# Tuning an antibody Fv against a DUF551 domain-containing protein

The target is a DUF551 domain-containing protein: MNKFLANASAEVLELLDEVADEMVSLFSLSEAEAVARINAQWPEQKFLEDSDIVLHEDAYYWALFIYYDGEVPDWAPSADRSSWVPAPKPEAGTEYWTLG

The starting Fv, with heavy (HC) and light (LC) chains each numbered sequentially: VH: QVQLVQSGAEVKKPGASVKVSCKASGYTFLFYAIEWVRQAPRQGLEWMGEILIKFRYKRLNQKFKDRVTMTRDTSTSTVYMELSSLRSEDTAVYYCARTSYSIIFDYWGQGTLVTVSS VL: DIVMTQTPLSLSVTPGQPASISCRSSQSLVRRNRPTGLYWYLHKPGQPPQLLIYEVSNRASGVPDRFSGSGSGTDFTLKISRVEAEDVGVYYCMQAGYGPYTFGGGTKVEIK

Modelled complex:
Amino acid sequence: MNKFLANASAEVLELLDEVADEMVSLFSLSEAEAVARINAQWPEQKFLEDSDIVLHEDAYYWALFIYYDGEVPDWAPSADRSSWVPAPKPEAGTEYWTLG
Amino acid sequence: QVQLVQSGAEVKKPGASVKVSCKASGYTFLFYAIEWVRQAPRQGLEWMGEILIKFRYKRLNQKFKDRVTMTRDTSTSTVYMELSSLRSEDTAVYYCARTSYSIIFDYWGQGTLVTVSS
Amino acid sequence: DIVMTQTPLSLSVTPGQPASISCRSSQSLVRRNRPTGLYWYLHKPGQPPQLLIYEVSNRASGVPDRFSGSGSGTDFTLKISRVEAEDVGVYYCMQAGYGPYTFGGGTKVEIK
């Protein structure tokens, strides 16, 4: 079982690993939950191009995007995120939980 | 040859809306983002937002969030930017520009003058 | 929003002489695992802006090697080693590391 469900190039898979690490650090998630949230965002997405636009942003931005369900009005490091609403945790037992 | 061709100049009354088109050619439309940048008379450049074509994800300058809509039509390789509730200070040249993942605004459209006057 | 401050506001240069434009951000543009998103554009009269430099120091396609960019953190510089007549216009720095993307106020370069 691949860690990420997306069918992706090596460069994009490296980005997704970095996104998981950022989510663990920023939001105090387990790696299993971070990976599940990434899988729930892009379950069957194909990222096979070297110039794929997902690489337009870094892991920090995508960690915010995924955790806050696409609602990222300010992604400066100093942004006050206290009013932002997290996406719900993916339901246990779904295919998104590739690490357990 | 990468080209971005925009629709023609518009004259509008305050309170109206304007919709500017940007037709892309010479590259694979889905692989890029399209940005919108404007310049009011004797002013600098102001970023309005972007659309990531593949995903239709949009990021908007919060200044315009409630007034700007961006859409795209992959069958015609065209992006549309609509600005509503126009005010006189919205008089500007509006540019679309292309973004690769690391190369921001690498090609620009010719600009569309929008004049808002009573 | 990150404020980008350019100096000088205008520059009058004898052809063949160097020019230097400073751009300072109100916050560090350093990002982990990503090049600094600092860009330079030239807006010539009657034309749309054109990209000169991406990610601090990389020349865009077709940009002559007399243009160079440098800097880090909050302080960035565009240098033109020998100014030519076609270089006249308004130069803008822009940051795209953090949203919203913001431009400097511009530096007008003209030939004296």
């Amino acid at each position: 079982m691949n860690k990420f469900l997306a069918n992706a190039s090596a460069e994009v898979l490296e980005l997704l690993d970095e996104v998981a690490d950022e989510m663990v650090s920023l939001f105090s998630l387990s790696e299993a939950e971070a990976v599940a949230r990434i899988n729930a965002q892009w379950p069957e997405q194909k990222f096979l191009e070297d110039s794929d636009i997902v690489l337009h942003e870094d892991a920090y931005y995508w960690a915010l995007f995924i955790y806050y369900d696409g609602e990222v009005p300010d992604w400066a490091p100093s942004a006050d995120r206290s009013s932002w609403v997290p996406a719900p945790k993916p339901e246990a037992g779904t295919e998104y939980w590739t690490l357990g | 040859q990468v080209q971005l061709v925009q629709s023609g100049a518009e004259v509008k009354k305050p309170g109206a809306s304007v919709k500017v088109s940007c037709k892309a050619s010479g590259y694979t439309f889905l692989f890029y983002a399209i940005e919108w940048v404007r310049q009011a008379p004797r002013q600098g450049l102001e970023w309005m937002g972007e659309i990531l074509i593949k995903f239709r994800y949009k990021r908007l300058n919060q200044k315009f969030k409630d007034r700007v809509t961006m859409t795209r039509d992959t069958s015609t390789s065209t992006v549309y930017m609509e600005l509503s509730s126009l005010r006189s200070e919205d008089t500007a040249v509006y540019y679309c520009a292309r973004t690769s993942y690391s190369i921001i605004f690498d090609y620009w459209g010719q600009g569309t003058l929008v004049t808002v006057s009573s | 929003d990150i404020v980008m401050t350019q100096t000088p506001l205008s520059l009058s240069v004898t052809p063949g002489q160097p020019a230097s434009i400073s751009c300072r951000s109100s916050q560090s543009l350093v990002r982990r695992n990503r090049p600094t998103g600092l860009y330079w554009y030239l807006h010539k009269p009657g034309q749309p802006p054109q990209l000169l430099i991406y990610e601090v120091s990389n020349r865009a396609s077709g940009v002559p090697d007399r243009f160079s960019g440098s800097g880090s953190g909050t302080d960035f510089t565009l240098k033109i080693s020998r100014v030519e007549a076609e270089d006249v216009g308004v130069y803008y720095c822009m940051q795209a590391g953090y949203g919203p993307y913001t431009f400097g106020g511009g530096t007008k370069v003209e030939i004296k």

However plausible, the structures and binding effects here are computed predictions, not measurements.

## Design 1: HC E35Y

HC Glu35, in CDR-H1, grazes target His56. Is E35Y likely to harm binding?

Prediction: Yes, likely harmful, so the starting design remains the parent. The variant has no reliable pose, though tyrosine may be too bulky here.

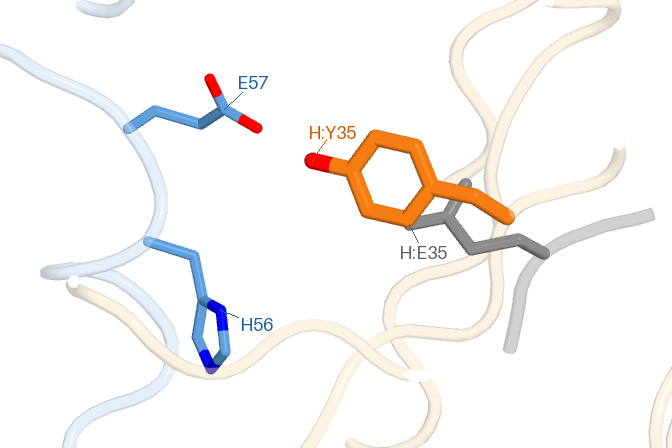
HC E35Y near target His56 and Glu57, with the old side chain gray, the new one orange and target residues blue. Each close-up shows one of several predicted models, with close polar atoms joined by dashes; the discussion ignores those that don't recur across predictions.

## Design 2: HC F31M/Y57R

HC Phe31 rests against target Glu49. HC Tyr57, in CDR-H2, hydrogen-bonds to target Gln41 and Trp42 and contacts Trp62 and Phe65. Is the F31M/Y57R variant predicted to bind more strongly?

Prediction: No, it appears to bind more weakly. Its contacts are uncertain. Arginine's charge may suit the aromatic patch poorly, but either substitution could be responsible.

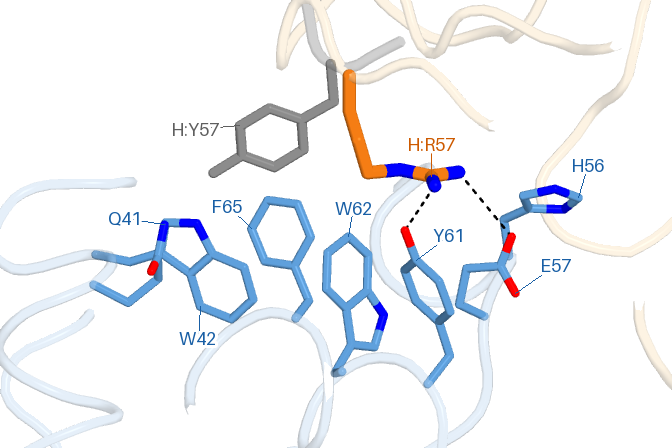
HC Y57R with target Gln41, Trp42, Trp62 and Phe65.

## Design 3: LC Y101F

LC Tyr101, in CDR-L3, hydrogen-bonds to target His56. Does Y101F retain, exceed or fall short of the parent's binding?

Prediction: It is expected to fall short. No dependable structure emerges, but phenylalanine lacks only the hydroxyl, suggesting that the hydrogen bond matters.

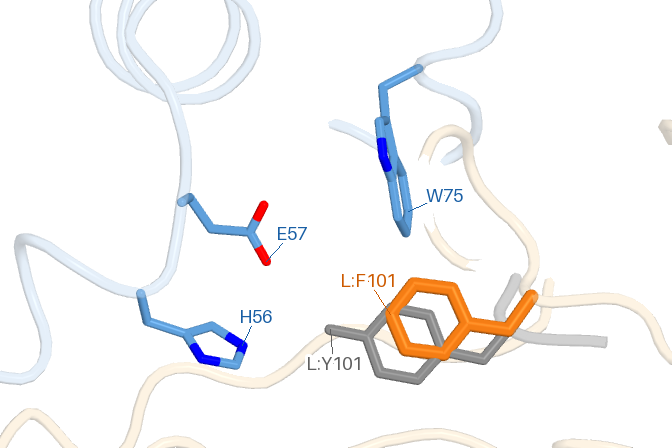
LC Y101F with target His56, Glu57 and Trp75.

## Design 4: HC Y57R/LC R31Y

HC Tyr57 lies against the target's aromatic patch, while LC Arg31, in CDR-L1, brushes target Asp58. How does HC Y57R/LC R31Y affect binding strength?

Prediction: Modelled binding strength decreases. The pose is unresolved, but a second setback involving HC Arg57 casts suspicion on it without isolating it.

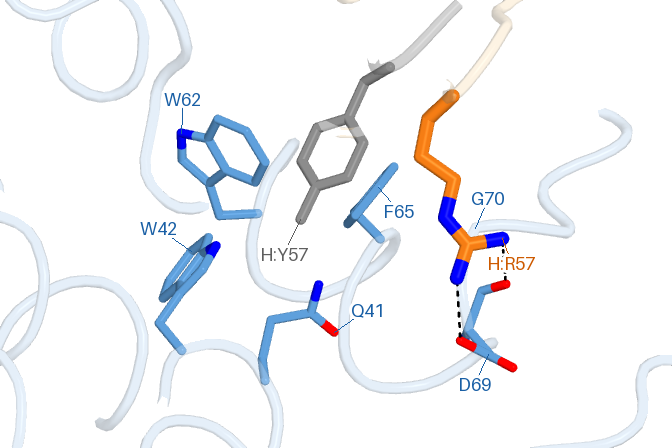
HC Y57R amid target Gln41, Trp42, Trp62 and Phe65.

## Design 5: HC F31D/LC Y98F

HC Phe31, in CDR-H1, contacts target Glu49, and LC Tyr98, in CDR-L3, lies along target Trp75, Ala76 and Pro77. Is HC F31D/LC Y98F an upgrade?

Prediction: Yes, a predicted upgrade, and the new parent. HC Asp31 only skims target Ile53, while LC Phe98 keeps Ala76 and Pro77, nonpolar neighbours that probably need no hydroxyl. HC Trp47 now meets target Trp75, and HC Lys54 loses a hydrogen bond to the target's backbone. Neither substitution can be credited alone.

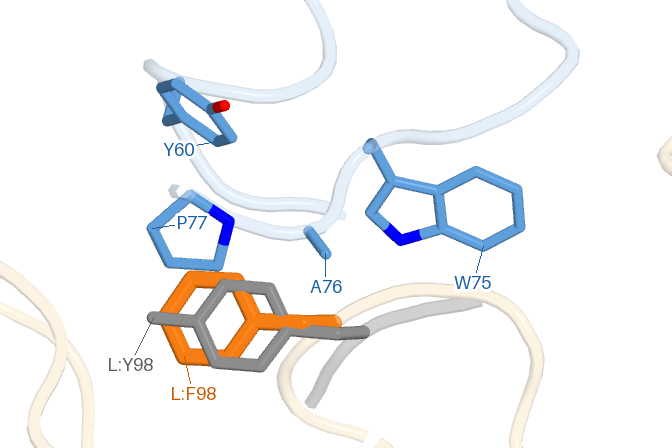
LC Y98F with target Trp75, Ala76 and Pro77.

## Design 6: HC A33V/T99S

HC Ala33, in CDR-H1, just reaches target Ile53, and HC Thr99, in CDR-H3, sits against His56. Would you expect A33V/T99S to destabilise the complex?

Prediction: Yes, it is likely much less stable. HC Val33 presses on both target residues, while HC Ser99 hardly reaches them. Valine may crowd the site, or serine may leave His56 less supported.

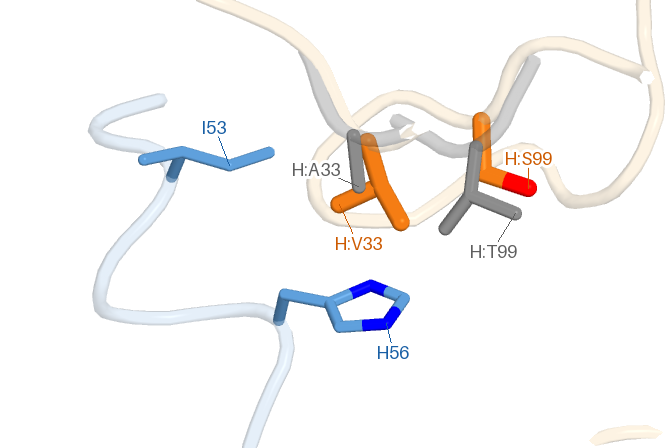
HC A33V/T99S with target Ile53 and His56.

## Design 7: HC L52N/T99S

HC Leu52, in CDR-H2, nestles against target Ile53 and Trp62, and HC Thr99 against His56. Is L52N/T99S likely to harm binding?

Prediction: Yes, likely very harmful. The binder cannot be placed confidently. Polar asparagine seems a poor match for hydrophobic partners, though T99S, shared with the previous design, could also be responsible.

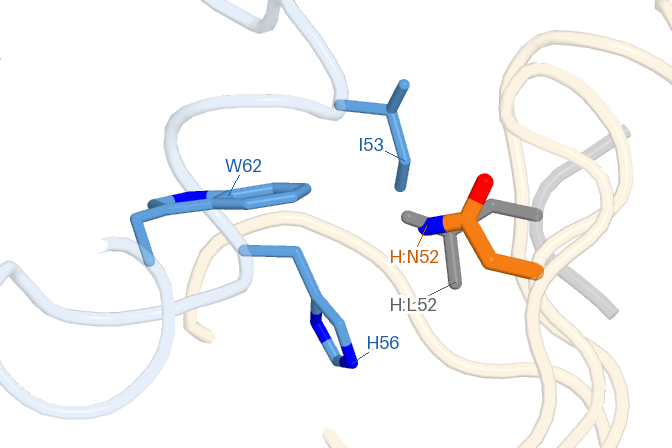
HC L52N with target Ile53, His56 and Trp62.

## Design 8: HC F55L/LC R34K

HC Phe55, in CDR-H2, contacts target Gln45, Phe47, Ile53 and Val54. LC Arg34, in CDR-L1, hydrogen-bonds to the target backbone from Leu55 to Glu57. Is HC F55L/LC R34K predicted to bind more strongly?

Prediction: No, it appears comparable, and the parent stays. HC Leu55 keeps those partners and adds Trp62, while LC Lys34 retains the backbone bond to target Leu55. Conserving hydrophobicity and charge may be enough.

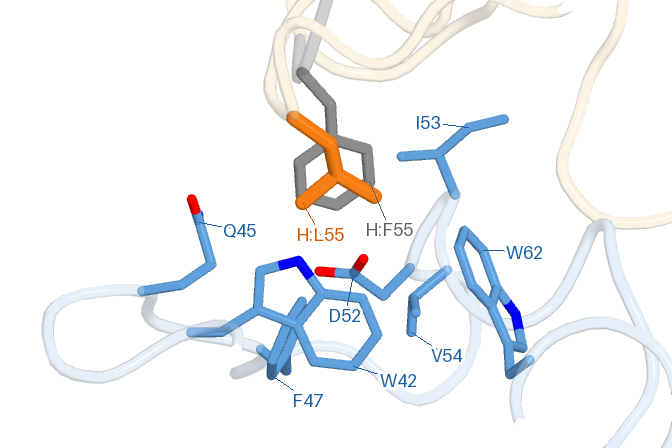
HC F55L with target Phe47, Ile53, Val54 and Trp62.

## Design 9: HC A33E

HC Ala33 makes only glancing contact with target Ile53. Does A33E retain, exceed or fall short of the parent's binding?

Prediction: It is expected to fall far short. There is no trustworthy pose, but together with the valine variant, this suggests little room for anything larger than alanine, especially with a charge.

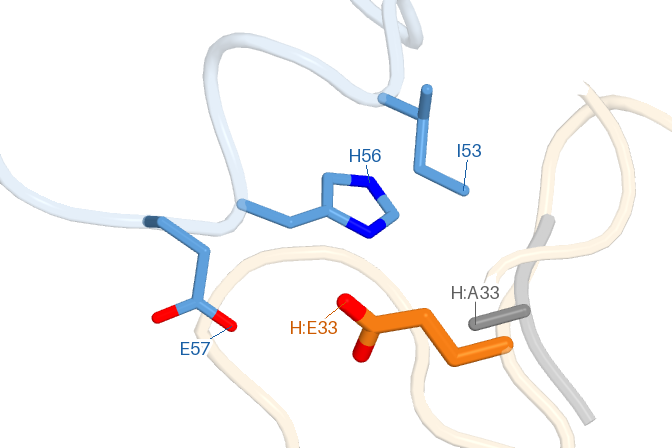
HC A33E with target Ile53, His56 and Glu57.

## Design 10: LC G97A/F98Q

In CDR-L3, LC Gly97 grazes target Trp75, and LC Phe98 covers Ala76 and Pro77. What does G97A/F98Q do to binding strength?

Prediction: Computed binding strength decreases. LC Ala97 makes no lasting contact, and LC Gln98 keeps only Pro77. Lost aromatic packing or a less flexible loop could explain it.

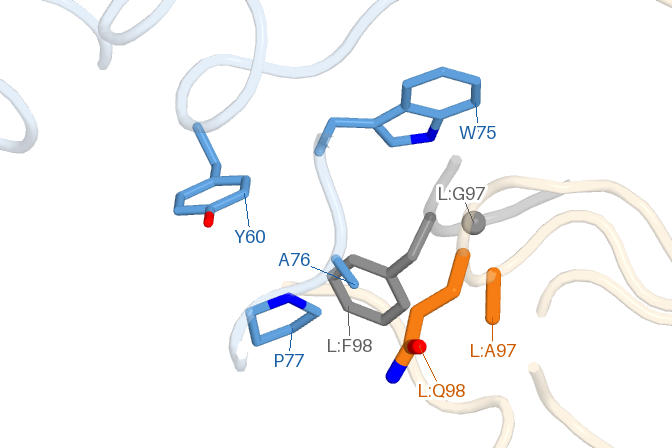
LC G97A/F98Q with target Trp75, Ala76 and Pro77.

## Design 11: HC Y57A

HC Tyr57 hydrogen-bonds to target Gln41 and Trp42 and leans on Trp62 and Phe65. Is Y57A an upgrade?

Prediction: Yes, a predicted upgrade, and it is carried forward. HC Ala57 tucks against target Tyr61, Trp62 and Phe65, while HC Phe55 gains Trp42 and Trp62. A small side chain may let CDR-H2 settle more snugly, outweighing the loss of tyrosine's hydrogen bonds and of LC Arg32's salt bridge to target Glu22.

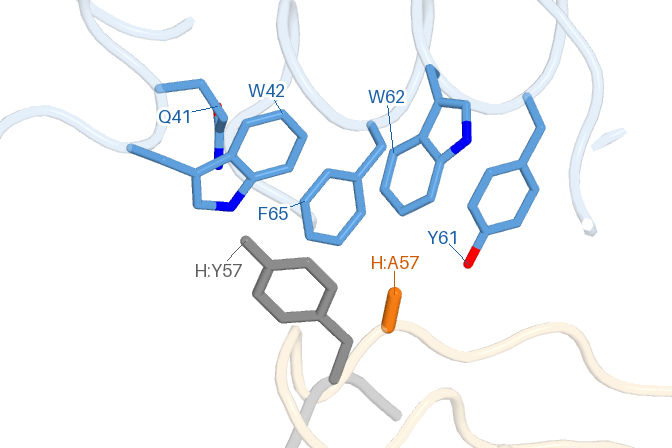
HC Y57A with target Trp42, Tyr61, Trp62 and Phe65.

## Design 12: HC Y32F/F55Y

HC Tyr32, in CDR-H1, skims target Ile53, while HC Phe55 sits among Trp42, Ile53, Val54 and Trp62. Would you expect Y32F/F55Y to destabilise the complex?

Prediction: No, stability likely stays about the same, and the parent is kept. HC Phe32 remains peripheral. HC Tyr55 preserves the packing, adds target Phe47 and hydrogen-bonds to Asp52. As with leucine, hydrophobic bulk seems to be what counts.

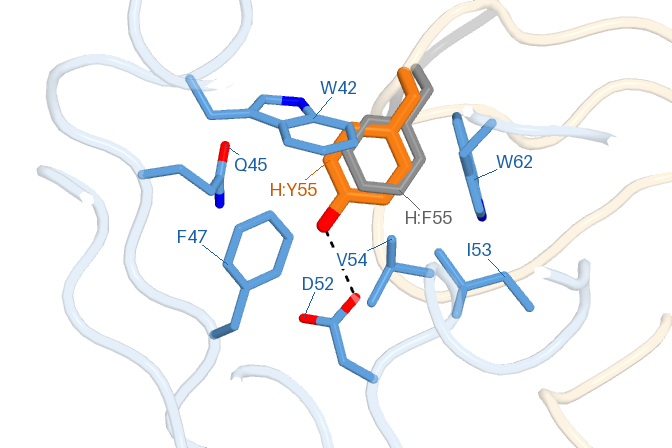
HC F55Y with target Trp42, Phe47, Asp52 and Trp62.

## Design 13: HC K54G

HC Lys54, in CDR-H2, forms a salt bridge with target Asp52 and lies against Ile53. Is K54G likely to harm binding?

Prediction: Yes, likely very harmful. Glycine keeps neither contact. Losing the charge pair and packing is the probable cause, and glycine may also loosen the loop.

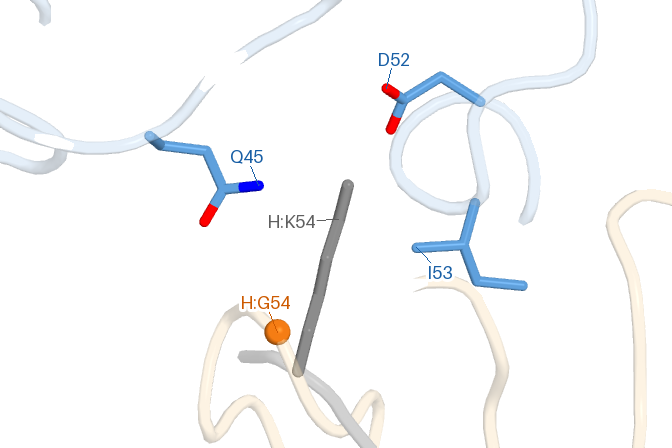
HC K54G with target Gln45, Asp52 and Ile53.

## Design 14: HC S100R/Y101G

In CDR-H3, HC Ser100 brushes target Ile53 and His56, and HC Tyr101 rests on Ser51 and Leu55. Is the S100R/Y101G variant predicted to bind more strongly?

Prediction: No, it appears to bind far more weakly. HC Arg100 hydrogen-bonds to the backbone of target Ser51, but HC Gly101 makes only faint contacts. The missing ring is a plausible cause, though arginine may contribute.

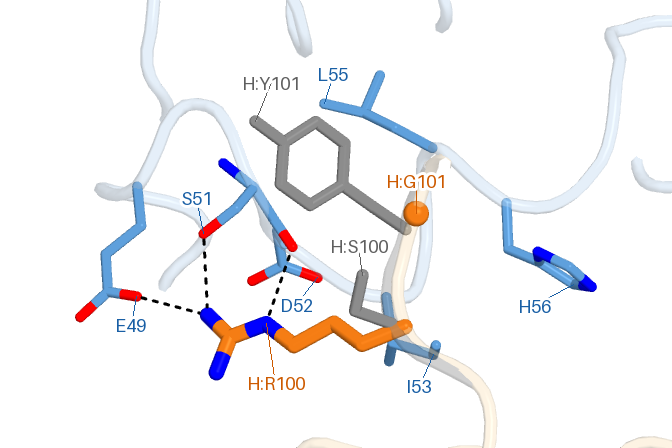
HC S100R/Y101G with target Ser51, Ile53, Leu55 and His56.

## Design 15: HC R56N/LC G99Y

Neither HC Arg56, in CDR-H2, nor LC Gly99, in CDR-L3, touches the target consistently. Does HC R56N/LC G99Y retain, exceed or fall short of the parent's binding?

Prediction: It is expected to exceed it, and becomes the parent. LC Tyr99 hydrogen-bonds to target His56 and Glu57 and lies against Glu57 and Trp75, while HC Asn56 grazes Phe65. HC Arg59 gains a salt bridge to target Asp58, and the HC Leu60 backbone bonds to Trp75, though LC Arg34 loses hydrogen bonds. Tyrosine plausibly fills unused space, but neither substitution is tested alone.

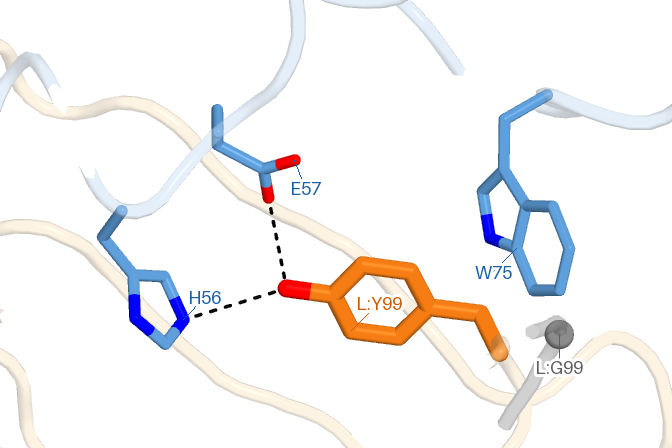
LC G99Y with target His56, Glu57 and Trp75.

## Design 16: HC L30G/A57V

HC Leu30, in CDR-H1, just reaches target Ile53, and HC Ala57 contacts Tyr61, Trp62 and Phe65. How does L30G/A57V affect binding strength?

Prediction: Modelled binding strength decreases sharply. Both positions keep their partners, but the backbone hydrogen bonds from HC Lys58 and HC Leu60 disappear, as does HC Arg59's bridge to target Asp58. Branched valine may push this strand away, or glycine may unsettle CDR-H1.

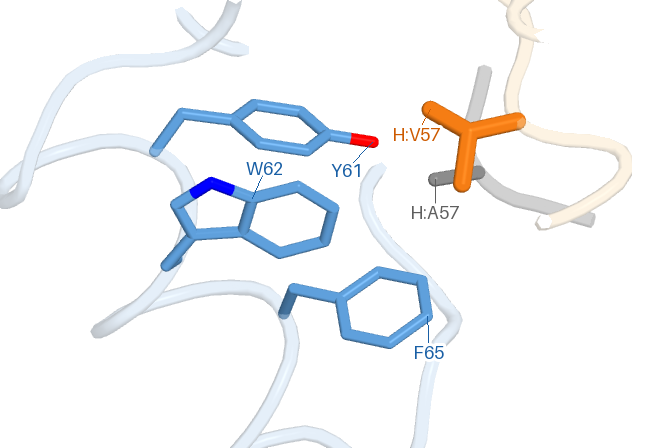
HC A57V with target Tyr61, Trp62 and Phe65.

## What this target wants

Design 15 is the best overall, with predicted binding far better than the starting design's. It carries HC F31D/R56N/Y57A and LC Y98F/G99Y.

Its sequence: VH: QVQLVQSGAEVKKPGASVKVSCKASGYTFLDYAIEWVRQAPRQGLEWMGEILIKFNAKRLNQKFKDRVTMTRDTSTSTVYMELSSLRSEDTAVYYCARTSYSIIFDYWGQGTLVTVSS VL: DIVMTQTPLSLSVTPGQPASISCRSSQSLVRRNRPTGLYWYLHKPGQPPQLLIYEVSNRASGVPDRFSGSGSGTDFTLKISRVEAEDVGVYYCMQAGFYPYTFGGGTKVEIK

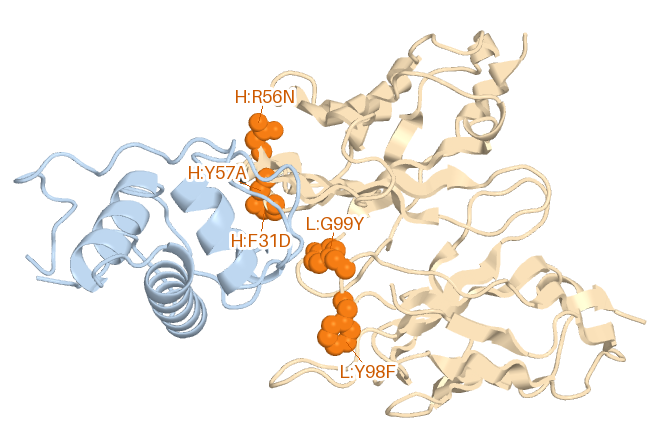
The final complex, with the target pale blue, the binder pale orange and side chains that differ from the start as orange spheres.

The predictions favor a closely fitting CDR-H2: hydrophobic side chains at HC 52 and HC 55 against target Ile53 and Trp62, lysine at HC 54 opposite Asp52, and alanine at HC 57 against Tyr61, Trp62 and Phe65. HC Arg59 pairs with the target's acidic Glu57 and Asp58.

They also favor hydrogen-bond partners around target His56, supplied by HC Glu50, LC Tyr99 and LC Tyr101, along with aromatic rings at HC 101 and LC 98.

They argue against enlarging HC Ala33 or HC Ala57, placing tyrosine at HC 35, making HC 52 polar, trimming HC Thr99, removing the hydroxyl of LC Tyr101, or reducing HC Lys54 or HC Tyr101 to glycine. Several of these warnings rest on paired substitutions and are correspondingly less certain.